Reading a nanobody interface through its mutations

The target is a NIPSNAP domain-containing protein from Sulfobacillus.

Target sequence: MTRYIVEFRTNPGEGDKAMGLFRQMKEYFKNQHQKTLEVFYQAFGAPGTFQAVMDFESLAQLETLANAIRKDPAYQRLSDEARRVFTADSFSTSVYYQV

Starting nanobody, numbered sequentially along its chain: EVQLVESGGGLVQAGESLRLSCAASGSISMILEMGWYRQPPGKQREGVAAITLLSQTGYAESVKGRFAISKANAKNTVYLQMNSLRPEDTAVYYCKVKTLRDDYWGQGTQVTVSS

Predicted complex (target, then binder):
Amino acid sequence: MTRYIVEFRTNPGEGDKAMGLFRQMKEYFKNQHQKTLEVFYQAFGAPGTFQAVMDFESLAQLETLANAIRKDPAYQRLSDEARRVFTADSFSTSVYYQV
Amino acid sequence: EVQLVESGGGLVQAGESLRLSCAASGSISMILEMGWYRQPPGKQREGVAAITLLSQTGYAESVKGRFAISKANAKNTVYLQMNSLRPEDTAVYYCKVKTLRDDYWGQGTQVTVSS
Repeated sequence: MTRYIVEFRTNPGEGDKAMGLFRQMKEYFKNQHQKTLEVFYQAFGAPGTFQAVMDFESLAQLETLANAIRKDPAYQRLSDEARRVFTADSFSTSVYYQV
Repeated sequence: EVQLVESGGGLVQAGESLRLSCAASGSISMILEMGWYRQPPGKQREGVAAITLLSQTGYAESVKGRFAISKANAKNTVYLQMNSLRPEDTAVYYCKVKTLRDDYWGQGTQVTVSS
């Protein structure tokens, strides 16, 4: 089990847009790639902080998905909508292996 | 070992555009995140734009709508298109690359915007 995690913060006042974006992203990955995207809000800690989590069978599967979505116009449209929602200095990207 | 080489900086007038490039080379494991930071004269380094492995992007409030980050994964290269430049964008711009193993920083490229 390979777990991809991105911790991030949303810009002030962008909460409703963020929720709509998370829903669209979840639908995209489920429908187009049979992948489950989970998003968690940090209930205690820094305000406006979230984690997006996706699990893979292997690191190679994660890389294959990354390559496939890079050229997909539908994903590019979602990413373009996201550019106003996320702050630049809040991304923390990690990969974990299950022990 | 990963080496980062920034290019594309220079002196321009307000309202003009520049495109920065950062090429990563060496023993590169999977790149999780690439980004641009800047250090204005006499100020602390600040984040400008970032792009993740799954191509999610984020921008500093001061550059939204003017700057665009993109990547060419086949070349391990990240770009920053800087449009409508202002004197306050004057800074040394640094590339940052986060891999599975470590974080790496470029040497910096000077961007100077005259009024």

All structures and effects on binding here are computed predictions, not measurements.

Would the binder be expected to bind better or worse after Q56->I? Prediction: better. In CDR2, the glutamine only grazes target Y75 and F91, whereas isoleucine settles against target M25, S79, A82, F86 and F91. A branched hydrocarbon probably suits this largely nonpolar patch better than an amide does. This variant becomes the working design.

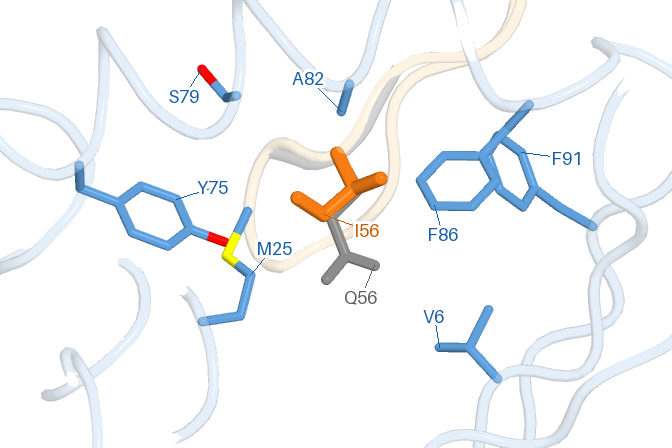
Q56->I near target M25, F86 and F91, with the old side chain gray, the new one orange and target residues blue. The close-ups each come from a single predicted structure, whose polar contacts are dashed; a bond that most other predictions lack is treated as absent in the text.

Does T52->R hurt or help predicted binding? Prediction: it hurts greatly. This CDR2 threonine rests against target F91, and with arginine the binder cannot be placed reliably. The long, charged side chain may not fit, and T52 stays.

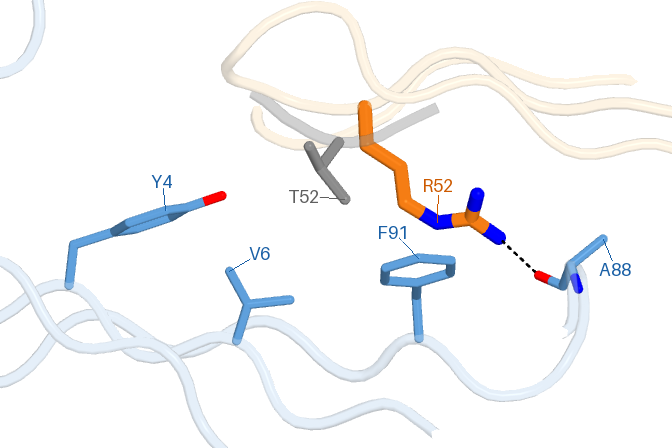
T52->R beside target Y4, V6, A88 and F91.

Is the binder predicted to bind better with L32->P/L100->P? Prediction: no, far worse. L32 in CDR1 lies against target T93 and V95, and L100 in CDR3 against target L59 and V95. The variant has no dependable binding geometry. Proline could distort either loop, so the blame cannot be assigned, and both leucines stay.

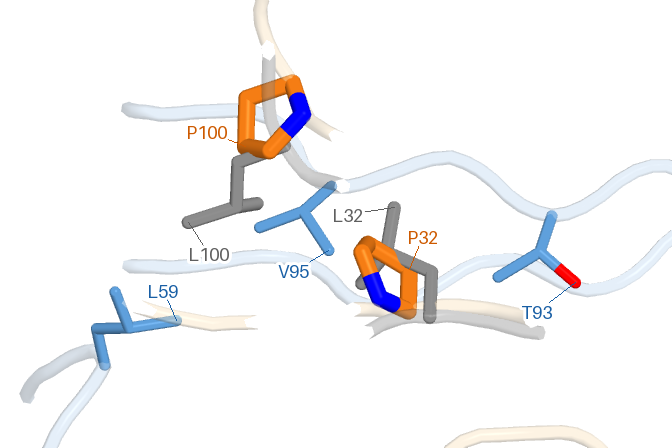
L32->P/L100->P with target L59, T93 and V95.

Does T52->F push the computed affinity up or down? Prediction: sharply down. An aromatic ring might seem a natural partner for target F91, which the threonine touches, yet the binder's placement becomes uncertain. Together with the arginine result, this suggests that position 52 has little room. The mutation is dropped.

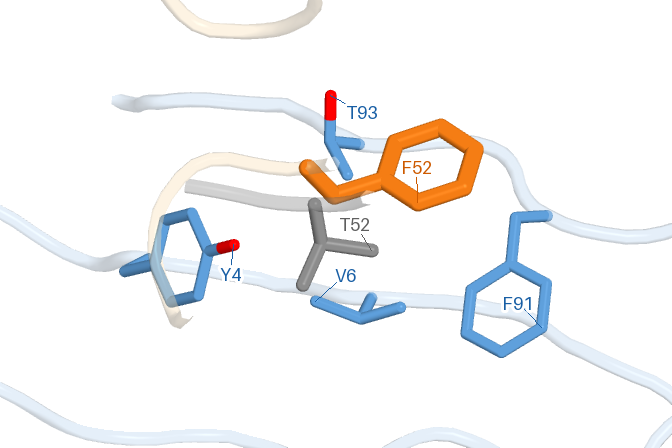
T52->F among target Y4, V6, F91 and T93.

Can you tell whether A50->G/Y59->L/L100->F improves or worsens modelled binding? Prediction: it worsens it greatly. In CDR2, glycine loosens the contact with target F91, while leucine gives up the tyrosine's packing against target R83 and the backbone hydrogen bond to target F86. Binder F100 keeps target V95 but loses target L59. Hydrogen bonds gained from binder E33 to target T93 and binder S55 to target S79 apparently cannot compensate, and the variant is dropped.

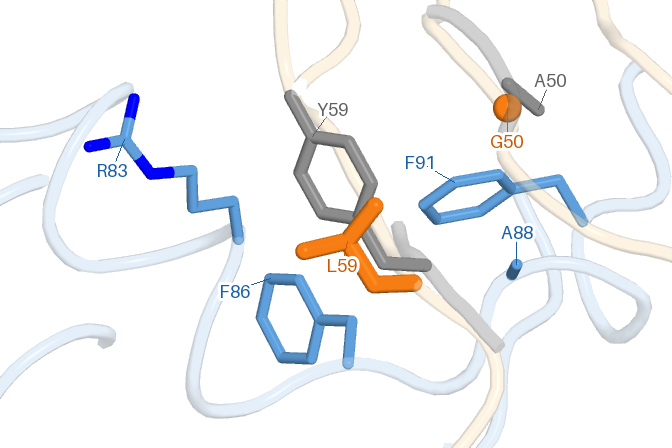
Y59->L and A50->G near target R83, F86, A88 and F91.

Would you expect better or worse binding after E33->I? Prediction: neither, it should be similar. This CDR1 glutamate only brushes target F91 and T93 in the working design, and isoleucine sits more firmly against both. The contacts do not explain why that brings no gain, and E33 stays.

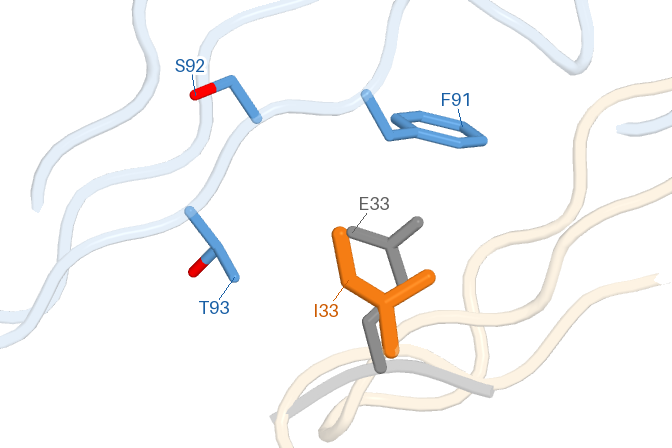
E33->I alongside target F91, S92 and T93.

Say whether L32->F/S55->K/G58->L hurts or helps predicted binding. Prediction: it hurts badly. Beforehand, binder L32 meets target T93 and V95, while in CDR2, S55 skims target Y75 and S79, and G58 skims target F86, T87, A88 and F91. Afterwards no reliable complex emerges. Each mutation adds bulk, so crowding is plausible at any of them, and none is kept.

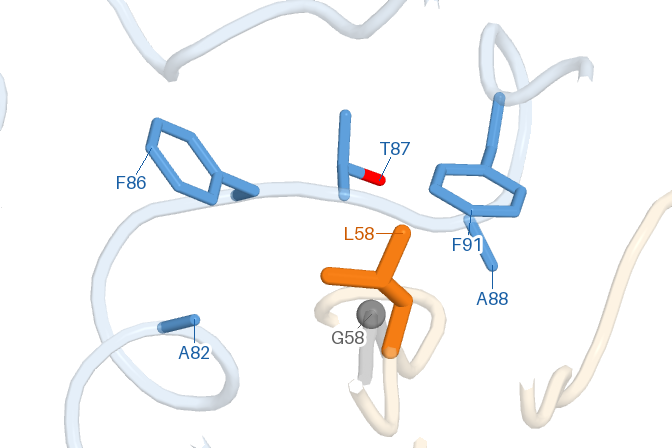
G58->L near target F86, T87, A88 and F91.

Does the binder bind better in the model with S55->D/Y59->K? Prediction: no, worse. In place of the serine's faint contacts, aspartate makes a salt bridge with target R70 and a backbone hydrogen bond to target S79. Binder K98 also reaches target T93. Lysine at 59 still leans on target R83, but the backbone bond to target F86 is gone, which may outweigh the gains. The working design stands.

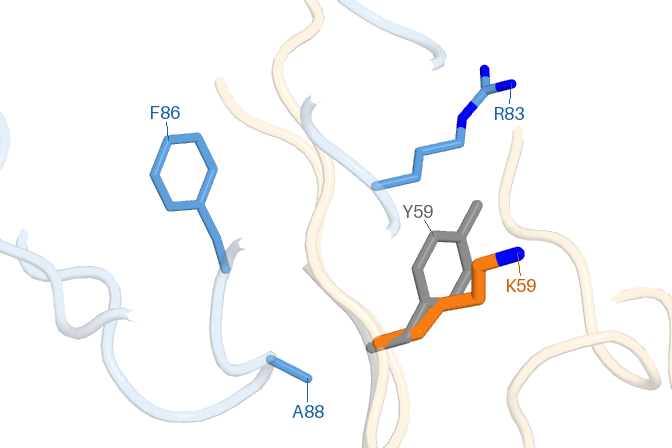
Y59->K with target R83, F86 and A88.

In your opinion, does M30->V/I56->A/G58->I push the expected affinity up or down? Prediction: far down. M30 in CDR1 lies against target L59 and E63, I56 covers the patch around target F86, and G58 sits lightly beside it. The variant cannot be positioned with confidence and is discarded. Shortening the first two side chains could cost packing, while isoleucine at 58 could crowd the target.

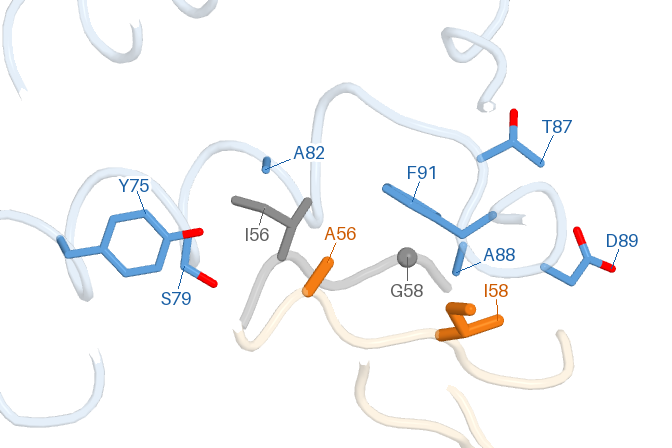
I56->A and G58->I near target S79, A82, A88 and F91.

Does T52->A/T57->V/G58->R improve or worsen computed binding? Prediction: it worsens it severely. Within CDR2, T52 contacts target F91, T57 lightly touches the region around target A82 and R83, and G58 borders target T87 and A88. The variant gives no trustworthy arrangement to compare and is dropped. Arginine's bulk is one suspect, but its effect is not isolated.

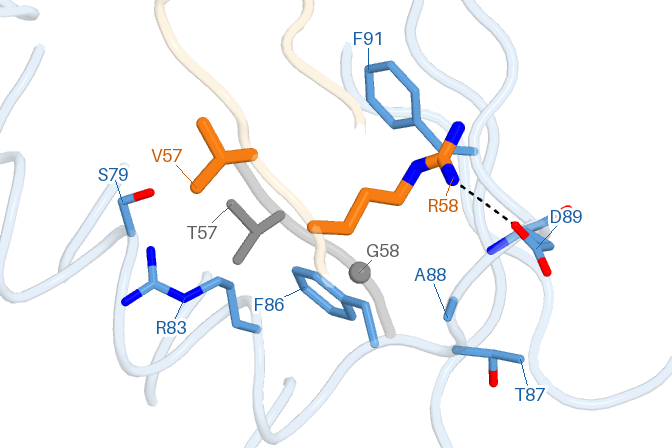
G58->R and T57->V beside target R83, F86, A88 and F91.

Would predicted binding be better or worse after A50->Y/L100->F? Prediction: much worse, apparently. Binder A50 sits against target F91, and binder L100 against target L59 and V95. With both enlarged, the model finds no convincing placement. Either ring may be too large for its site, and neither is carried forward.

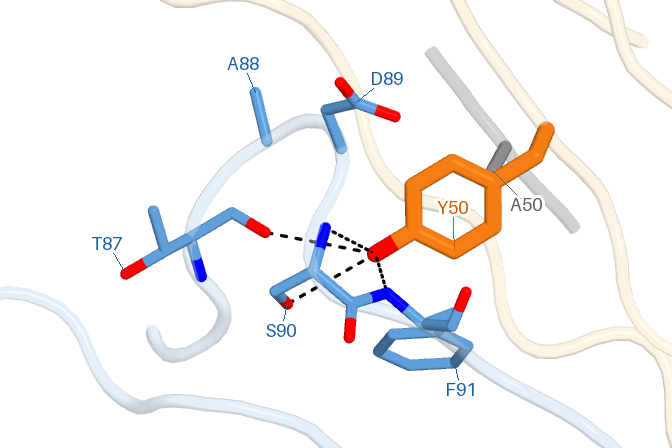
A50->Y near target A88, D89, S90 and F91.

Is L53->N/G58->S/Y59->V expected to hurt or help binding? Prediction: it hurts a great deal. L53 in CDR2 nestles among target Y4, L62 and A66, whereas asparagine holds only Y4, adding a hydrogen bond to it. Valine keeps target R83 but loses the backbone bond to target F86. Serine presses closer to target F91, binder M30 gains target L62, and binder S55 bonds to target S79. The losses probably count for more, and the variant is set aside.

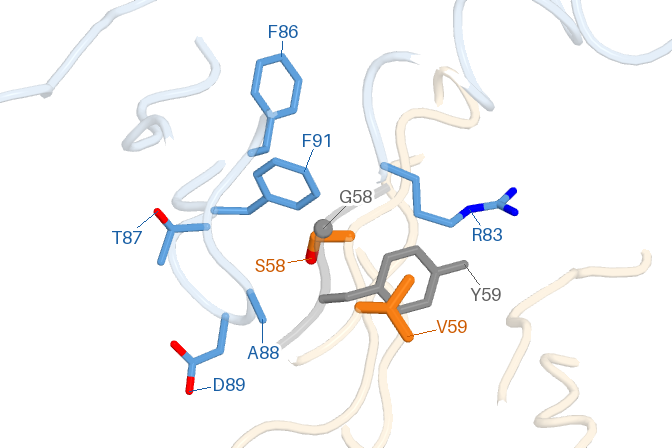
G58->S and Y59->V with target R83, F86, A88 and F91.

Is modelled binding better with L53->I/T57->I? Prediction: no, worse. Isoleucine at 53 keeps target Y4 but loses target L62 and A66, while at 57 it firms up a faint contact with target R83. Binder S55 gains a backbone bond to target S79, and binder K98 meets target T93. Leucine's shape may matter as well as its hydrophobicity, though the pair does not prove it. Neither mutation is kept.

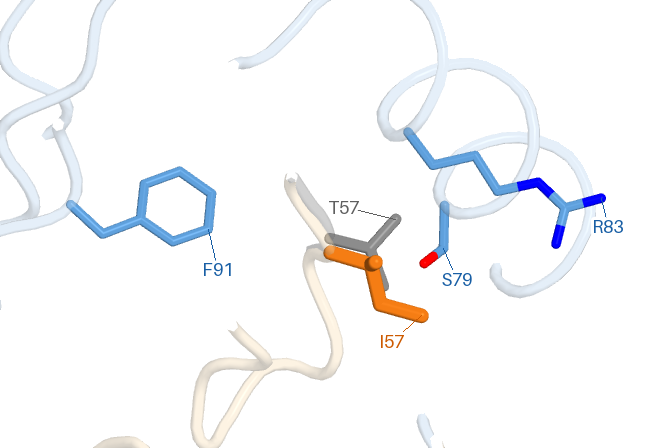
T57->I beside target S79, R83 and F91.

Which way does G58->D push the predicted affinity? Prediction: steeply down. Glycine lies lightly against target F86, T87, A88 and F91, and aspartate alone leaves the complex unresolved. This position may lack space for a side chain, or need a backbone shape that glycine adopts most easily. G58 stays.

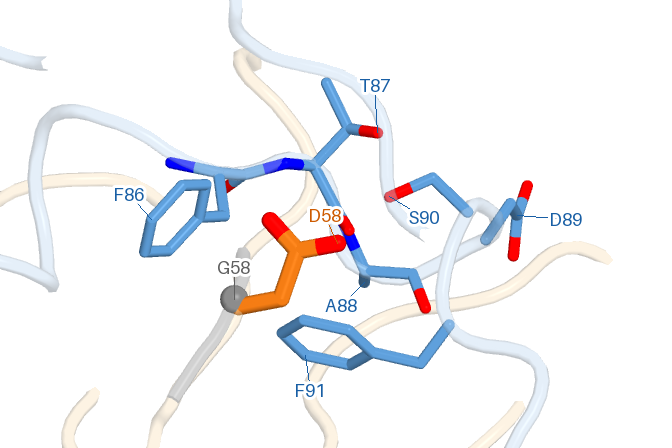
G58->D laid onto the earlier design's pose, near target F86, A88, D89 and F91.

Can you tell whether L54->K/L100->I improves or worsens expected binding? Prediction: it worsens it greatly. L54 in CDR2 tucks against target Y4, A66 and I69, with a backbone hydrogen bond to target Y75, while binder L100 covers target L59 and V95. The variant has no reliable placement and is dropped. Burying a lysine charge among nonpolar residues is probably costly, although the CDR3 mutation may contribute.

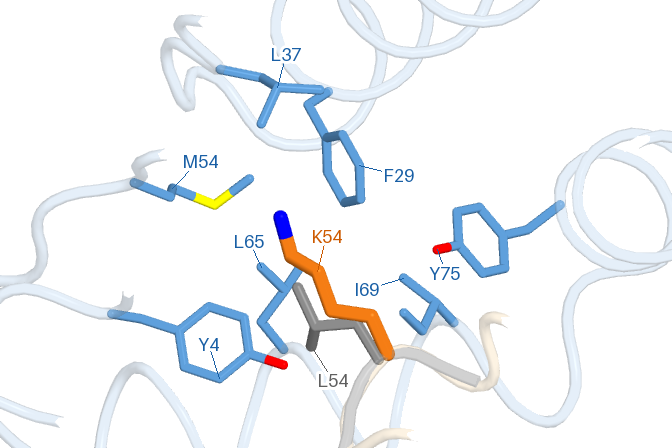
L54->K laid onto the earlier design's pose, among target Y4, F29, L65, I69 and Y75.

Would the binder be predicted to bind better or worse after E33->Q/L54->F? Prediction: better. Phenylalanine keeps the leucine's contacts and extends to target F29, L62 and L65, suggesting a hydrophobic pocket with room to spare. Glutamine turns the glutamate's glancing contacts into packing against target F91 and a hydrogen bond to target T93. Meanwhile, binder I56 loses target M25, and framework K64 loses its hydrogen bond to target R84. Either mutation could supply the gain, and both enter the working design.

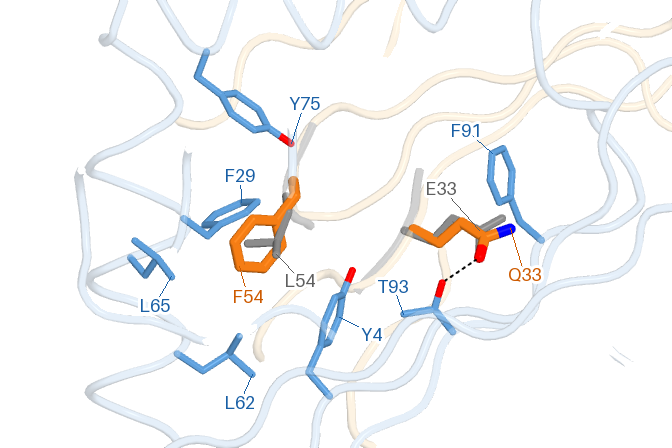
L54->F and E33->Q with target F29, L62, L65, F91 and T93.

Say whether L32->T/T57->S/T99->D hurts or helps computed binding. Prediction: it helps. Threonine at 32 gives up target V95 but stays against target T93 and adds a hydrogen bond to it, a plausible match of polar side chains. Position 57 keeps the same light contacts, and position 99 in CDR3 has no steady target partner before or after. No single mutation can take the credit, and all three join the working design.

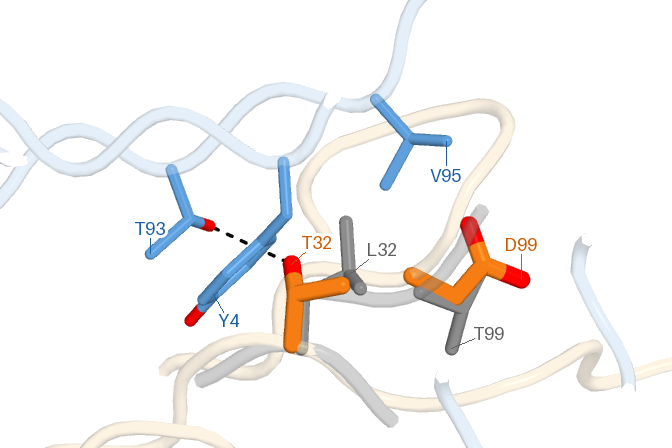
L32->T and T99->D, shown with target Y4, T93 and V95.

Is the binder expected to bind better with G58->F? Prediction: no, far worse. Although the glycine skims the aromatic target residues F86 and F91, adding a ring leaves no credible complex. Since both a charged and a nonpolar replacement fail on their own, space or backbone shape is the likelier constraint. The mutation is dropped.

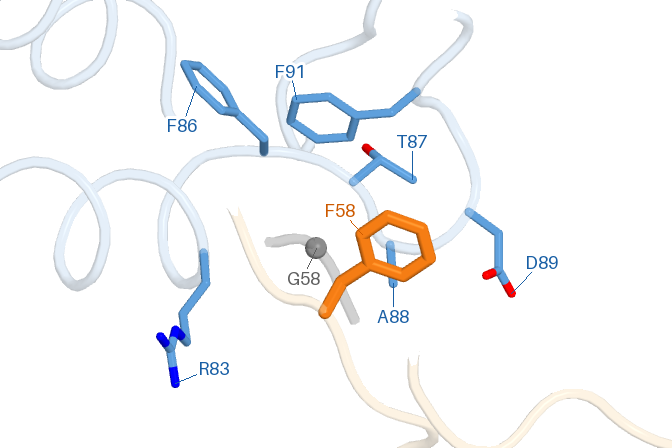
G58->F near target F86, T87, A88 and F91.

The best design overall carries L32->T/E33->Q/L54->F/Q56->I/T57->S/T99->D. It is predicted to bind far better than the starting nanobody, with a confidently modelled interface.

Final sequence: EVQLVESGGGLVQAGESLRLSCAASGSISMITQMGWYRQPPGKQREGVAAITLFSISGYAESVKGRFAISKANAKNTVYLQMNSLRPEDTAVYYCKVKDLRDDYWGQGTQVTVSS

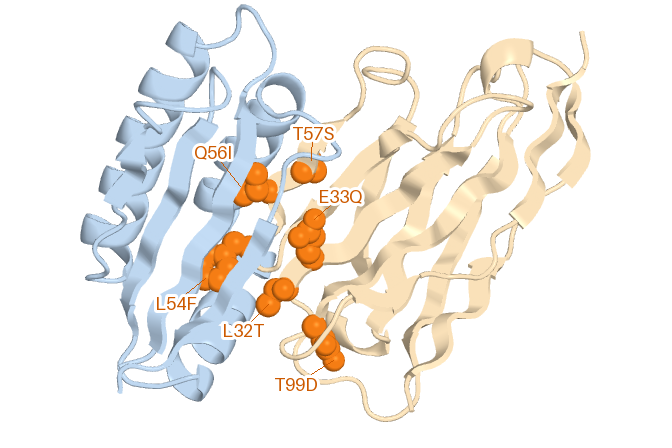
The whole final complex, with the target pale blue, the binder pale orange and side chains that differ from the start as orange spheres.

The predictions favor an interface centered on hydrophobic side chains in CDR2: leucine at 53 against target Y4, L62 and A66, phenylalanine at 54 reaching target F29 and L65, and isoleucine at 56 against target A82, F86 and F91. Around target F91 they favor the small binder residues A50, T52 and G58. Binder Y59 lies along target R83 and pairs its backbone with target F86.

In CDR1, the favored design uses neutral polar residues, with T32 hydrogen bonding to target T93 and Q33 now bonding to the backbone of target F91. The nonpolar binder residues M30 and L100 both meet target L59, while framework Y37, K64 and N73 rest against target D89, R84 and R70, respectively.

The predictions argue most directly against bulk at binder position 52 and against replacing G58. Less certainly, because these mutations come in combinations, they disfavor prolines at 32 and 100, lysine at 54, and replacing A50, L53, Y59 or L100. New contacts alone do not ensure better predicted binding, especially when existing packing or a backbone hydrogen bond is lost along the way.